The target is baculoviral IAP repeat-containing protein 7-B-like from Lingula unguis, or possibly one domain of it.

Target sequence: MRVEDFAVDALFAGPAYPQFTDICNRRATFGTWPLFLPELPDKLQAAGFFYTGFCDYVTCFYCGGQLRNWEDEGGSLTNVAWLEHARWVPRCPFLIAEKGQQFIDMVQSIYPPK

Starting nanobody, numbered sequentially along the chain: QVQLVESGGGLVQAGGSLRLSCAASGSIGIVDYMGWYRQAPGKERELVAAIFLNGFANYADSVKGRFTISRDNAKNTVYLQMNSLKPEDTAVYYCNFKVPVGDGKYLRQESYWGKGTPVTVSS

Predicted complex (target, then binder):
């Protein structure tokens, strides 16, 4: 039942950080990524995230949602970055377009936000 | 409690330069985004330039090559060096800081705005 802090007008205005619509631009931000999880940056950028330079905080280019405290998920059948995106920011338009509502509903059922 | 204070605006001839500054007063958390926006009379506010904590910068197409954004993290201050100014750059310029806030995995952004500093570029 977590409600996101962005308005419907933000959805019509497009991405919060349009410069990071291009995945290559998101990839470039991970040069200073601090965690020894070598597959995680590729998962993060694919799920819409870029790194702004503090701890392990990442930001979605579209909804502006920020996530932290990344862990090694080991053996997961789904991209952990997409999972956490759907878990915490289920109304993100980029997430909906890329993964669809069925995926988001499944994540919300199994992994509700605390 | 936190206030952003812009300075450096004014009247300048076309082709001239100005340097805008914006500083936070009081205690503020980690500022991961600092941006300059502008609004001309009768127009919507638009992004001019932004800079993230890691130094990545973004510019509107209309100012690329003429404007440079920078930040001083120790002073919580953002700068906009505006060179080769044109009458079309006439606007009120606003700074915007975004601070991630929260105690869990998801962080919301608190947004702080300055009151604006006018820039007039005469031909």
């Amino acid at each position: 039942m977590r409600v996101e802090d962005f308005a419907v007008d933000a959805l019509f205005a497009g991405p919060a950080y349009p410069q990071f619509t291009d995945i290559c631009n998101r990839r470039a931000t991970f040069g200073t990524w601090p965690l020894f999880l070598p597959e995680l940056p590729d998962k993060l950028q694919a799920a819409g995230f870029f790194y702004t330079g503090f701890c392990d905080y990442v930001t979605c280019f579209y909804c502006g949602g920020q996530l932290r405290n990344w862990e090694d998920e080991g053996g997961s059948l789904t991209n952990v970055a997409w999972l956490e995106h759907a878990r915490w920011v289920p109304r993100c338009p980029f997430l909906i377009a890329e993964k669809g509502q069925q995926f988001i509903d499944m994540v919300q059922s199994i992994y509700p936000p605390k | 409690q936190v206030q952003l204070v812009e300075s450096g605006g004014g009247l300048v001839q076309a082709g001239g330069s100005l340097r805008l500054s914006c500083a936070a007063s009081g205690s503020i958390g980690i500022v991961d985004y600092m941006g300059w926006y502008r609004q001309a009379p009768g127009k919507e506010r638009e992004l001019v330039a932004a800079i993230f904590l890691n130094g990545f910068a973004n510019y509107a197409d209309s100012v690329k090559g003429r404007f440079t954004i920078s930040r001083d993290n120790a002073k919580n201050t953002v700068y906009l060096q505006m060179n080769s100014l044109k009458p079309e750059d006439t606007a009120v310029y606003y700074c915007n800081f975004k601070v991630p806030v929260g105690d869990g995995k998801y962080l919301r952004q608190e947004s702080y705005w300055g009151k604006g500093t006018p820039v007039t570029v005469s031909s």

Every structure and effect described here is a computed prediction, and none has been confirmed by experiment.

Problem. Binder D103, in CDR3, only grazes target R68. What does D103S do?

Solution. The predicted effect is neutral, and the starting design remains the template, the best design so far. The serine's backbone hydrogen-bonds to R68. Such a bond needs no particular side chain, and the acidic group seems to add little here.

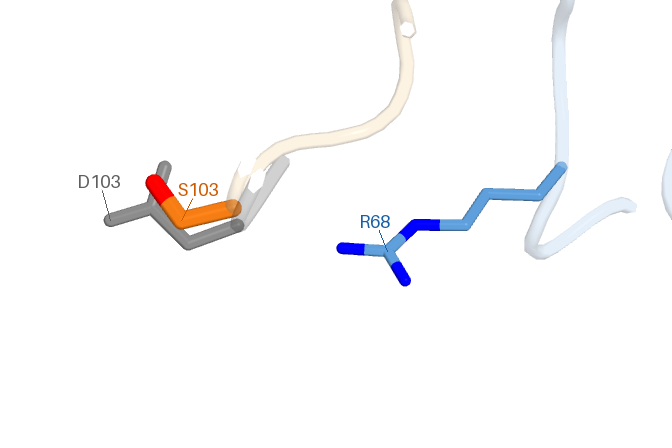
D103S beside target R68, with the old side chain in gray, the new one in orange and target residues in blue. In every panel, a dashed line is a polar contact in that particular model; the text follows the consensus of the predictions, so the two can differ.

Problem. In the binder's CDR3, Q109 hydrogen-bonds to target Y17 and Q66. How does the Q109M mutant compare?

Solution. It has a negative predicted effect and is dropped. Methionine rests against Q66 but makes neither bond. Binder D32 also loses its bond to target Q66, and binder N54 its bond to the target Y51 backbone. A few nonpolar contacts form elsewhere, but this template appears to depend on the polar network.

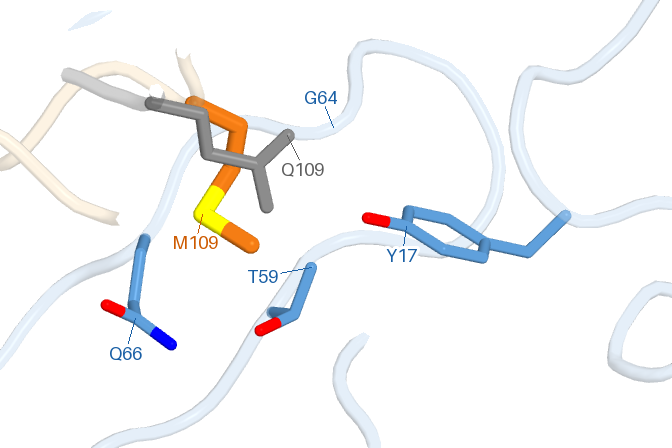
Q109M with target Y17, T59, G64 and Q66.

Problem. Binder L53, in CDR2, lies against target F54 and shares a backbone hydrogen bond with target T52. What follows from L53M?

Solution. The predicted effect is negligible, so leucine stays. Methionine keeps both interactions, as might be expected of another nonaromatic, hydrophobic side chain of similar size.

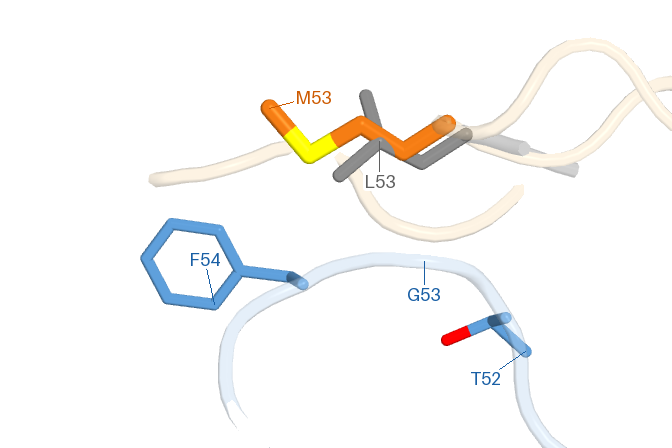
L53M with target T52, G53 and F54.

Problem. Binder Q109 still has its hydrogen bonds to target Y17 and Q66. What happens with Q109F?

Solution. The predicted effect is strongly negative, and the template is unchanged. The mutant cannot be placed reliably on the target, so there are no new contacts to interpret. Phenylalanine cannot replace the amide's bonds, and its ring may be hard to accommodate in this template.

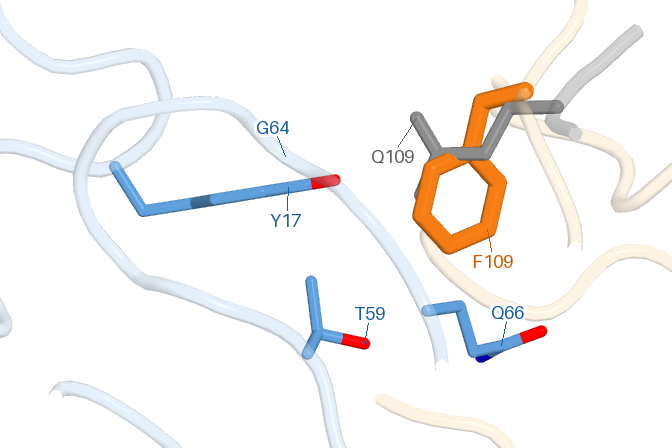
Q109F with target Y17, T59, G64 and Q66.

Problem. Binder L53 touches target F54 and bonds through its backbone to target T52. How does L53F fare?

Solution. Here the predicted effect is positive, and the mutant becomes the template. The ring covers target G53 as well as F54, and binder D32 settles against T52, although residue 53's backbone bond is not seen in this model. Glycine has no side chain, which probably leaves room for a flat ring to lie close to the target.

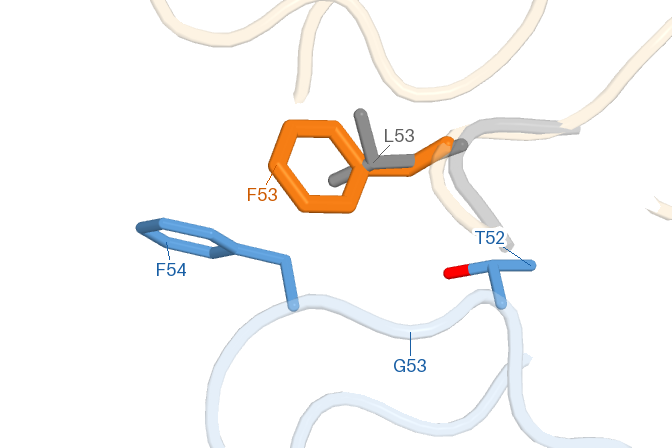
L53F with target T52, G53 and F54.

Problem. Binder F52, in CDR2, sits among target Y17, F20, F50 and T52. In CDR3, Y106 meets target L67, W88 and V89, while L107 meets target Y57, Q66 and R68 and pairs its backbone with Q66. What do F52Y, Y106R and L107P do together?

Solution. Their predicted effect is strongly negative, and all are discarded. Y52 retains only target Y17. R106 keeps the old partners and adds a hydrogen bond to the target W88 backbone. P107 keeps its side-chain contacts but, lacking an amide hydrogen, loses the backbone bond to Q66. A hydroxyl in a largely nonpolar pocket and the broken backbone pairing are both plausible causes, and this mutant cannot separate them.

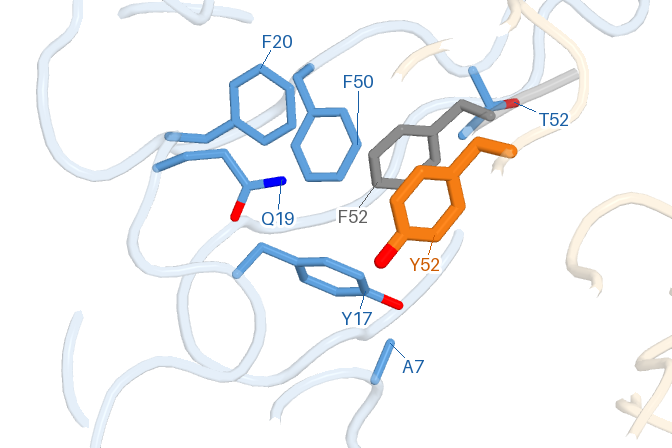
F52Y with target Y17, Q19, F20, F50 and T52.

Problem. In the binder's CDR1, I30 touches target F54, and D32 hydrogen-bonds to target T52 and Q66. Binder F53 covers target G53 and F54. What comes of combining I30V, D32E and F53L?

Solution. A large negative effect is predicted, so the template stands. V30 still touches F54, and E32 keeps its bonds while also reaching F54. L53 gives up G53, and binder N54 loses its contact and backbone bond with target T52. A looser CDR2 may contribute, but no single substitution can be blamed.

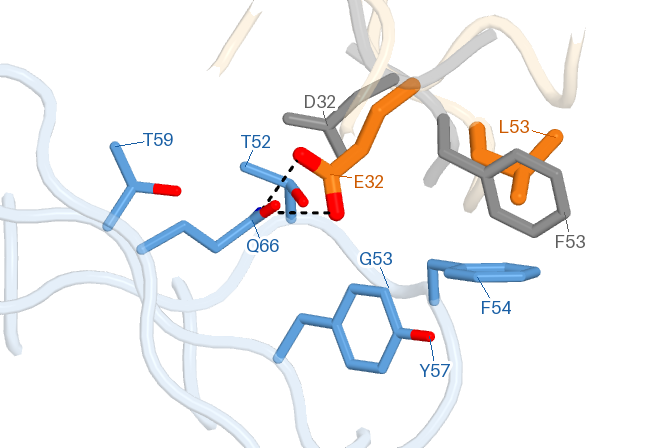
D32E and F53L with target T52, G53, F54 and Q66.

Problem. Binder Y106 rests on target L67, W88 and V89. What is the effect of Y106I?

Solution. The predicted effect is neutral, and tyrosine is retained. Isoleucine holds L67 and W88 but no longer reaches V89, while binder D103 and K105 gain contacts with target R68. This hydrophobic patch apparently does not require an aromatic partner.

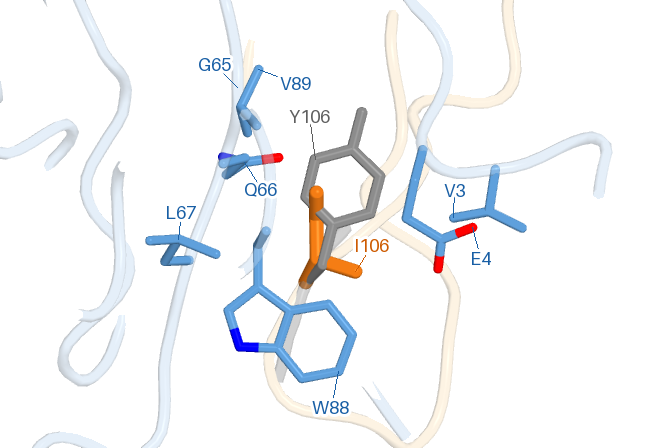
Y106I with target L67, W88 and V89.

Problem. Binder L107 lies against target Y57, Q66 and R68, with a backbone bond to Q66. How does L107K perform?

Solution. Its predicted effect is strongly negative, and it is not carried forward. Lysine keeps the backbone bond and touches Y57 and R68, but brings a positive charge close to that arginine. Binder K105 gains a salt bridge with target E84 yet loses hydrogen bonds to the target backbone at R68 and N69, and binder Q109 loses its bond to target Y17. Charge repulsion probably unsettles this stretch of CDR3.

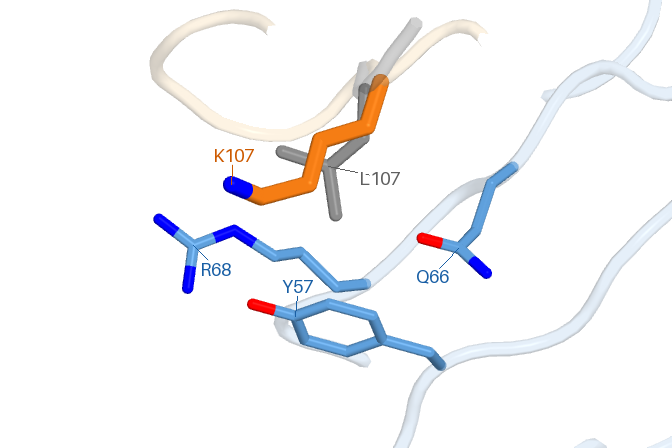
L107K with target Y57, Q66 and R68.

Problem. Binder K98, in CDR3, makes only glancing contact with target Y17. What does K98M change?

Solution. The predicted effect is negative, so lysine stays. Methionine finds no stable contact with the target, and binder Q109 loses its bond to Y17 and its contact with target Q66. The charged residue may help organize its neighbors despite hardly touching the target itself.

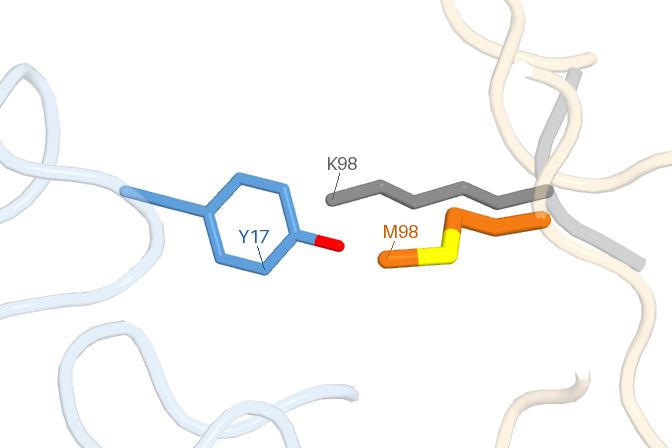
K98M with target Y17.

Problem. Binder F52 is surrounded by target Y17, F20, F50 and T52. What results from F52L?

Solution. The substitution has a positive predicted effect and joins the template. Leucine keeps F50 and T52, leaves Y17 and F20, and reaches target T29. Binder Y33 and framework residue L47 now engage target Q19. Binder N54 exchanges its contacts with target T52 for a hydrogen bond to target T32, and binder D32 loses its bond to T52. A smaller hydrophobic side chain may let the surrounding residues seat better.

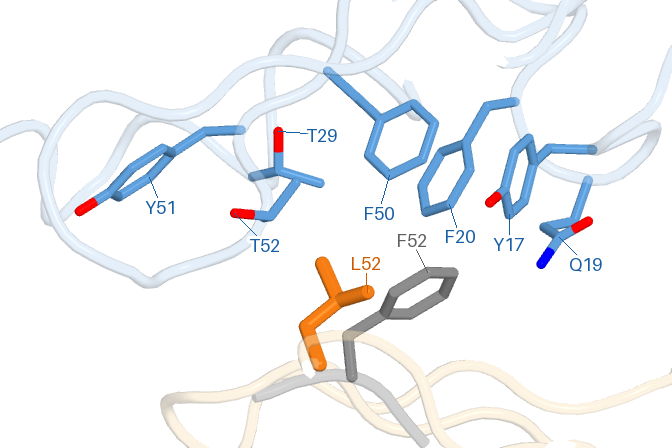
F52L with target Y17, F20, T29, F50 and T52.

Problem. In this template, binder F53 covers target G53 and F54 and has a backbone bond to target T52. What does F53L do on its own?

Solution. The predicted effect is negative, and phenylalanine remains. Leucine keeps the backbone bond and F54 but uncovers G53, while binder N54 trades its bond to target T32 for bonds to the target backbone. The ring has now outperformed leucine in two templates, which suggests that covering G53 matters.

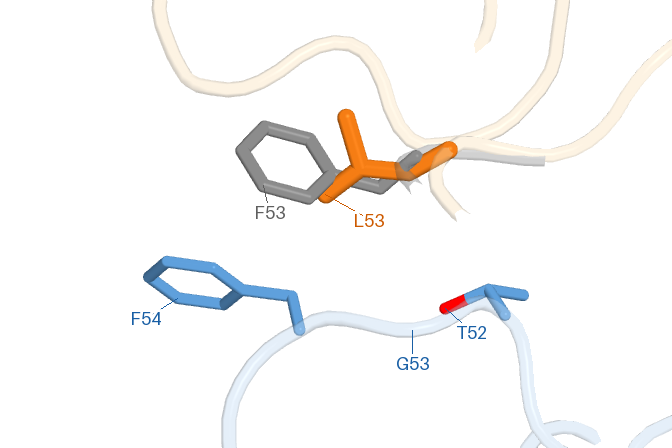
F53L with target T52, G53 and F54.

Problem. Binder D32 touches target T52 and hydrogen-bonds to target Q66. Binder N58, in CDR2, brushes target Q19 and F20, and binder K98 now rests on target Y17. How do D32L, N58S and K98R fare together?

Solution. Their joint predicted effect is positive, and all three enter the template. L32 gives up the Q66 bond and lies against target T52 and F54. S58 sits against Q19, and R98 keeps Y17 while hydrogen-bonding to the target A16 backbone. Binder L52 also reaches F20. More nonpolar contact around F54 and arginine's longer reach could both help, but their shares are unknown.

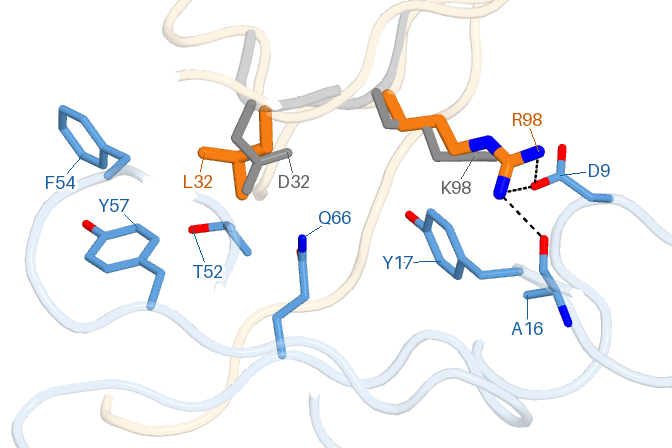
D32L and K98R with target A16, Y17, T52, F54 and Q66.

Problem. Binder Q109 now touches and hydrogen-bonds to target Y17, with no bond to target Q66. What does Q109F do in this setting?

Solution. This time the predicted effect is neutral, and glutamine is kept. The ring lies against target A16 and G64, and the backbone of binder R108 bonds to Q66. The same substitution was very damaging earlier. With the Q66 bond already gone, glutamine may have less to lose, so a position's tolerance seems to depend on its surroundings.

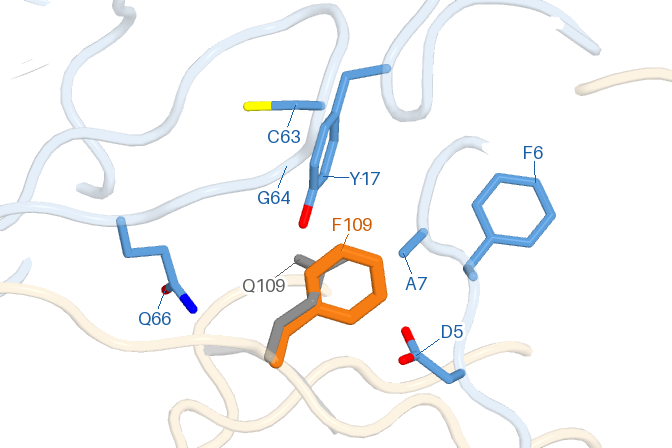
Q109F with target A7, Y17, G64 and Q66.

Problem. Binder I30 and L32 both touch target F54, and L32 also touches target T52. Binder R98 rests on target Y17 and bonds to the target A16 backbone. What do I30F, L32R and R98Y do jointly?

Solution. The predicted effect is strongly negative, and none is adopted. F30 keeps F54, R32 exchanges T52 for target Y57, and Y98 keeps Y17 without the A16 bond. Binder L52, S58 and P100 lose target F20, Q19 and Y57, respectively. Crowding, a charge beside F54 or the missing bond could each contribute.

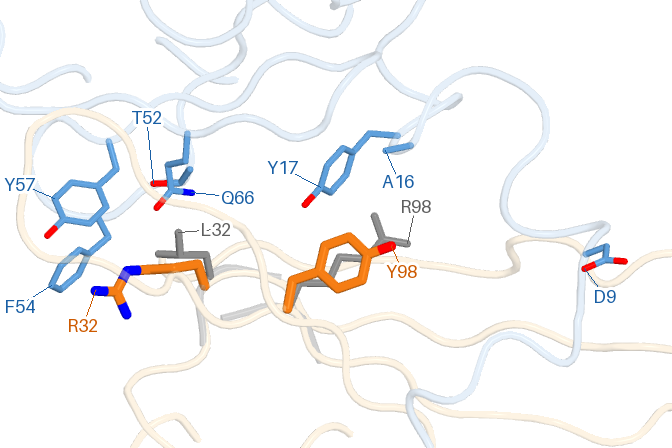
L32R and R98Y with target A16, Y17, T52, F54 and Y57.

Problem. Binder R108, in CDR3, is only just in contact with target Q66. What is the result of R108T?

Solution. Essentially no effect is predicted, and the template keeps arginine. Threonine is equally peripheral, and binder L52 loses target T29 without evident cost. The side chain at 108 probably contributes little to the interface.

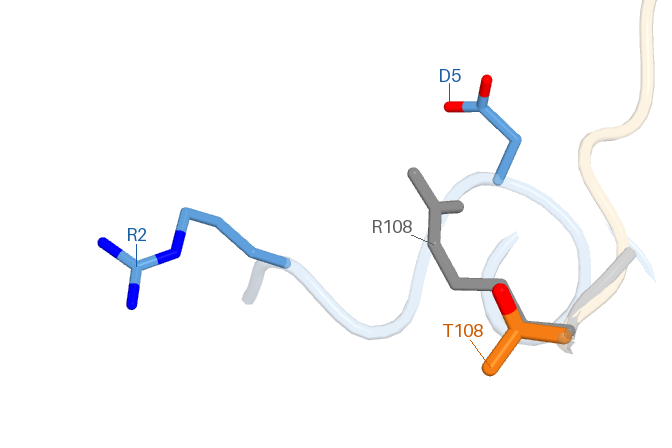
R108T with target R2 and D5.

Problem. Binder L107 touches target Y57 and R68 and pairs its backbone with target Q66. How does L107I compare?

Solution. The predicted effect is neutral, leaving the template as it is. Isoleucine preserves the backbone bond and the R68 contact, and leans on Q66 instead of Y57. It likely fits because it is uncharged, unlike lysine, and has an amide hydrogen, unlike proline.

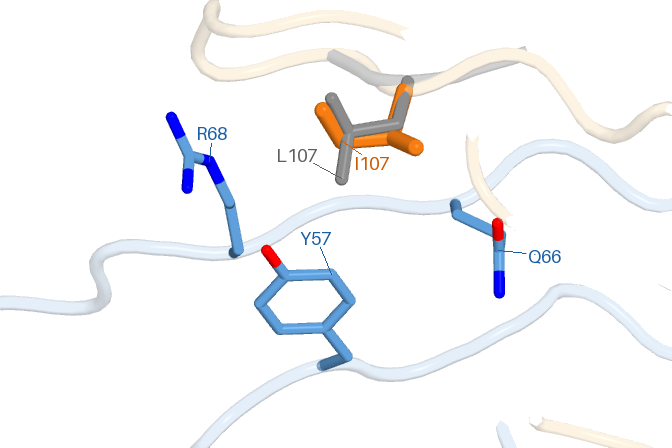
L107I with target Y57, Q66 and R68.

The best design carries D32L, F52L, L53F, N58S and K98R. Their combined predicted effect relative to the start is strongly positive, and the interface is modelled with confidence.

Final sequence: QVQLVESGGGLVQAGGSLRLSCAASGSIGIVLYMGWYRQAPGKERELVAAILFNGFASYADSVKGRFTISRDNAKNTVYLQMNSLKPEDTAVYYCNFRVPVGDGKYLRQESYWGKGTPVTVSS

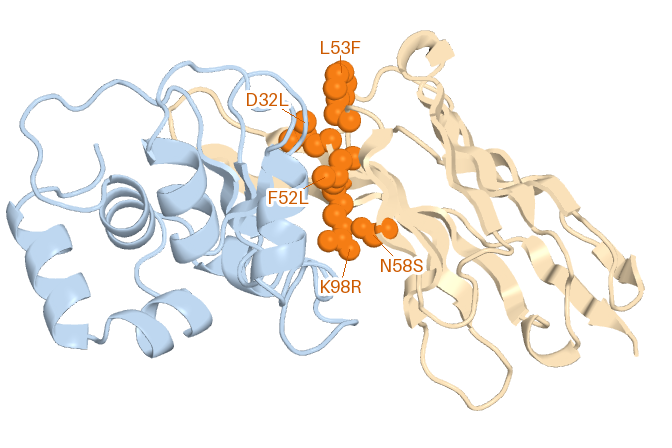
The final complex, with the target in pale blue, the binder in pale orange and side chains that differ from the start as orange spheres.

The predictions favor a binder that fits hydrophobic side chains around target F50 to F54. The clearest evidence is for leucine at binder 52, among target F20, T29, F50 and T52, and phenylalanine at binder 53, over target G53 and F54. Binder I30 and L32 also lie against F54, although L32 was favored only together with S58 and R98.

Along target Q66 to N69, the predictions favor intact backbone hydrogen bonds from binder 103 to 107. Leucine or isoleucine suits 107, and tyrosine or isoleucine suits 106, against target L67 and W88. Near target A16 and Y17, they favor a long basic residue at binder 98. Glutamine is the safer choice at 109, since phenylalanine was tolerated only in the later template, while 103 and 108 accept small polar replacements.

The predictions disfavor a positive charge at binder 107 beside target R68, methionine at 98 and a return to leucine at 53. Tyrosine at 52, proline at 107 and arginine at 32 also deserve caution, though each was tested only alongside other substitutions.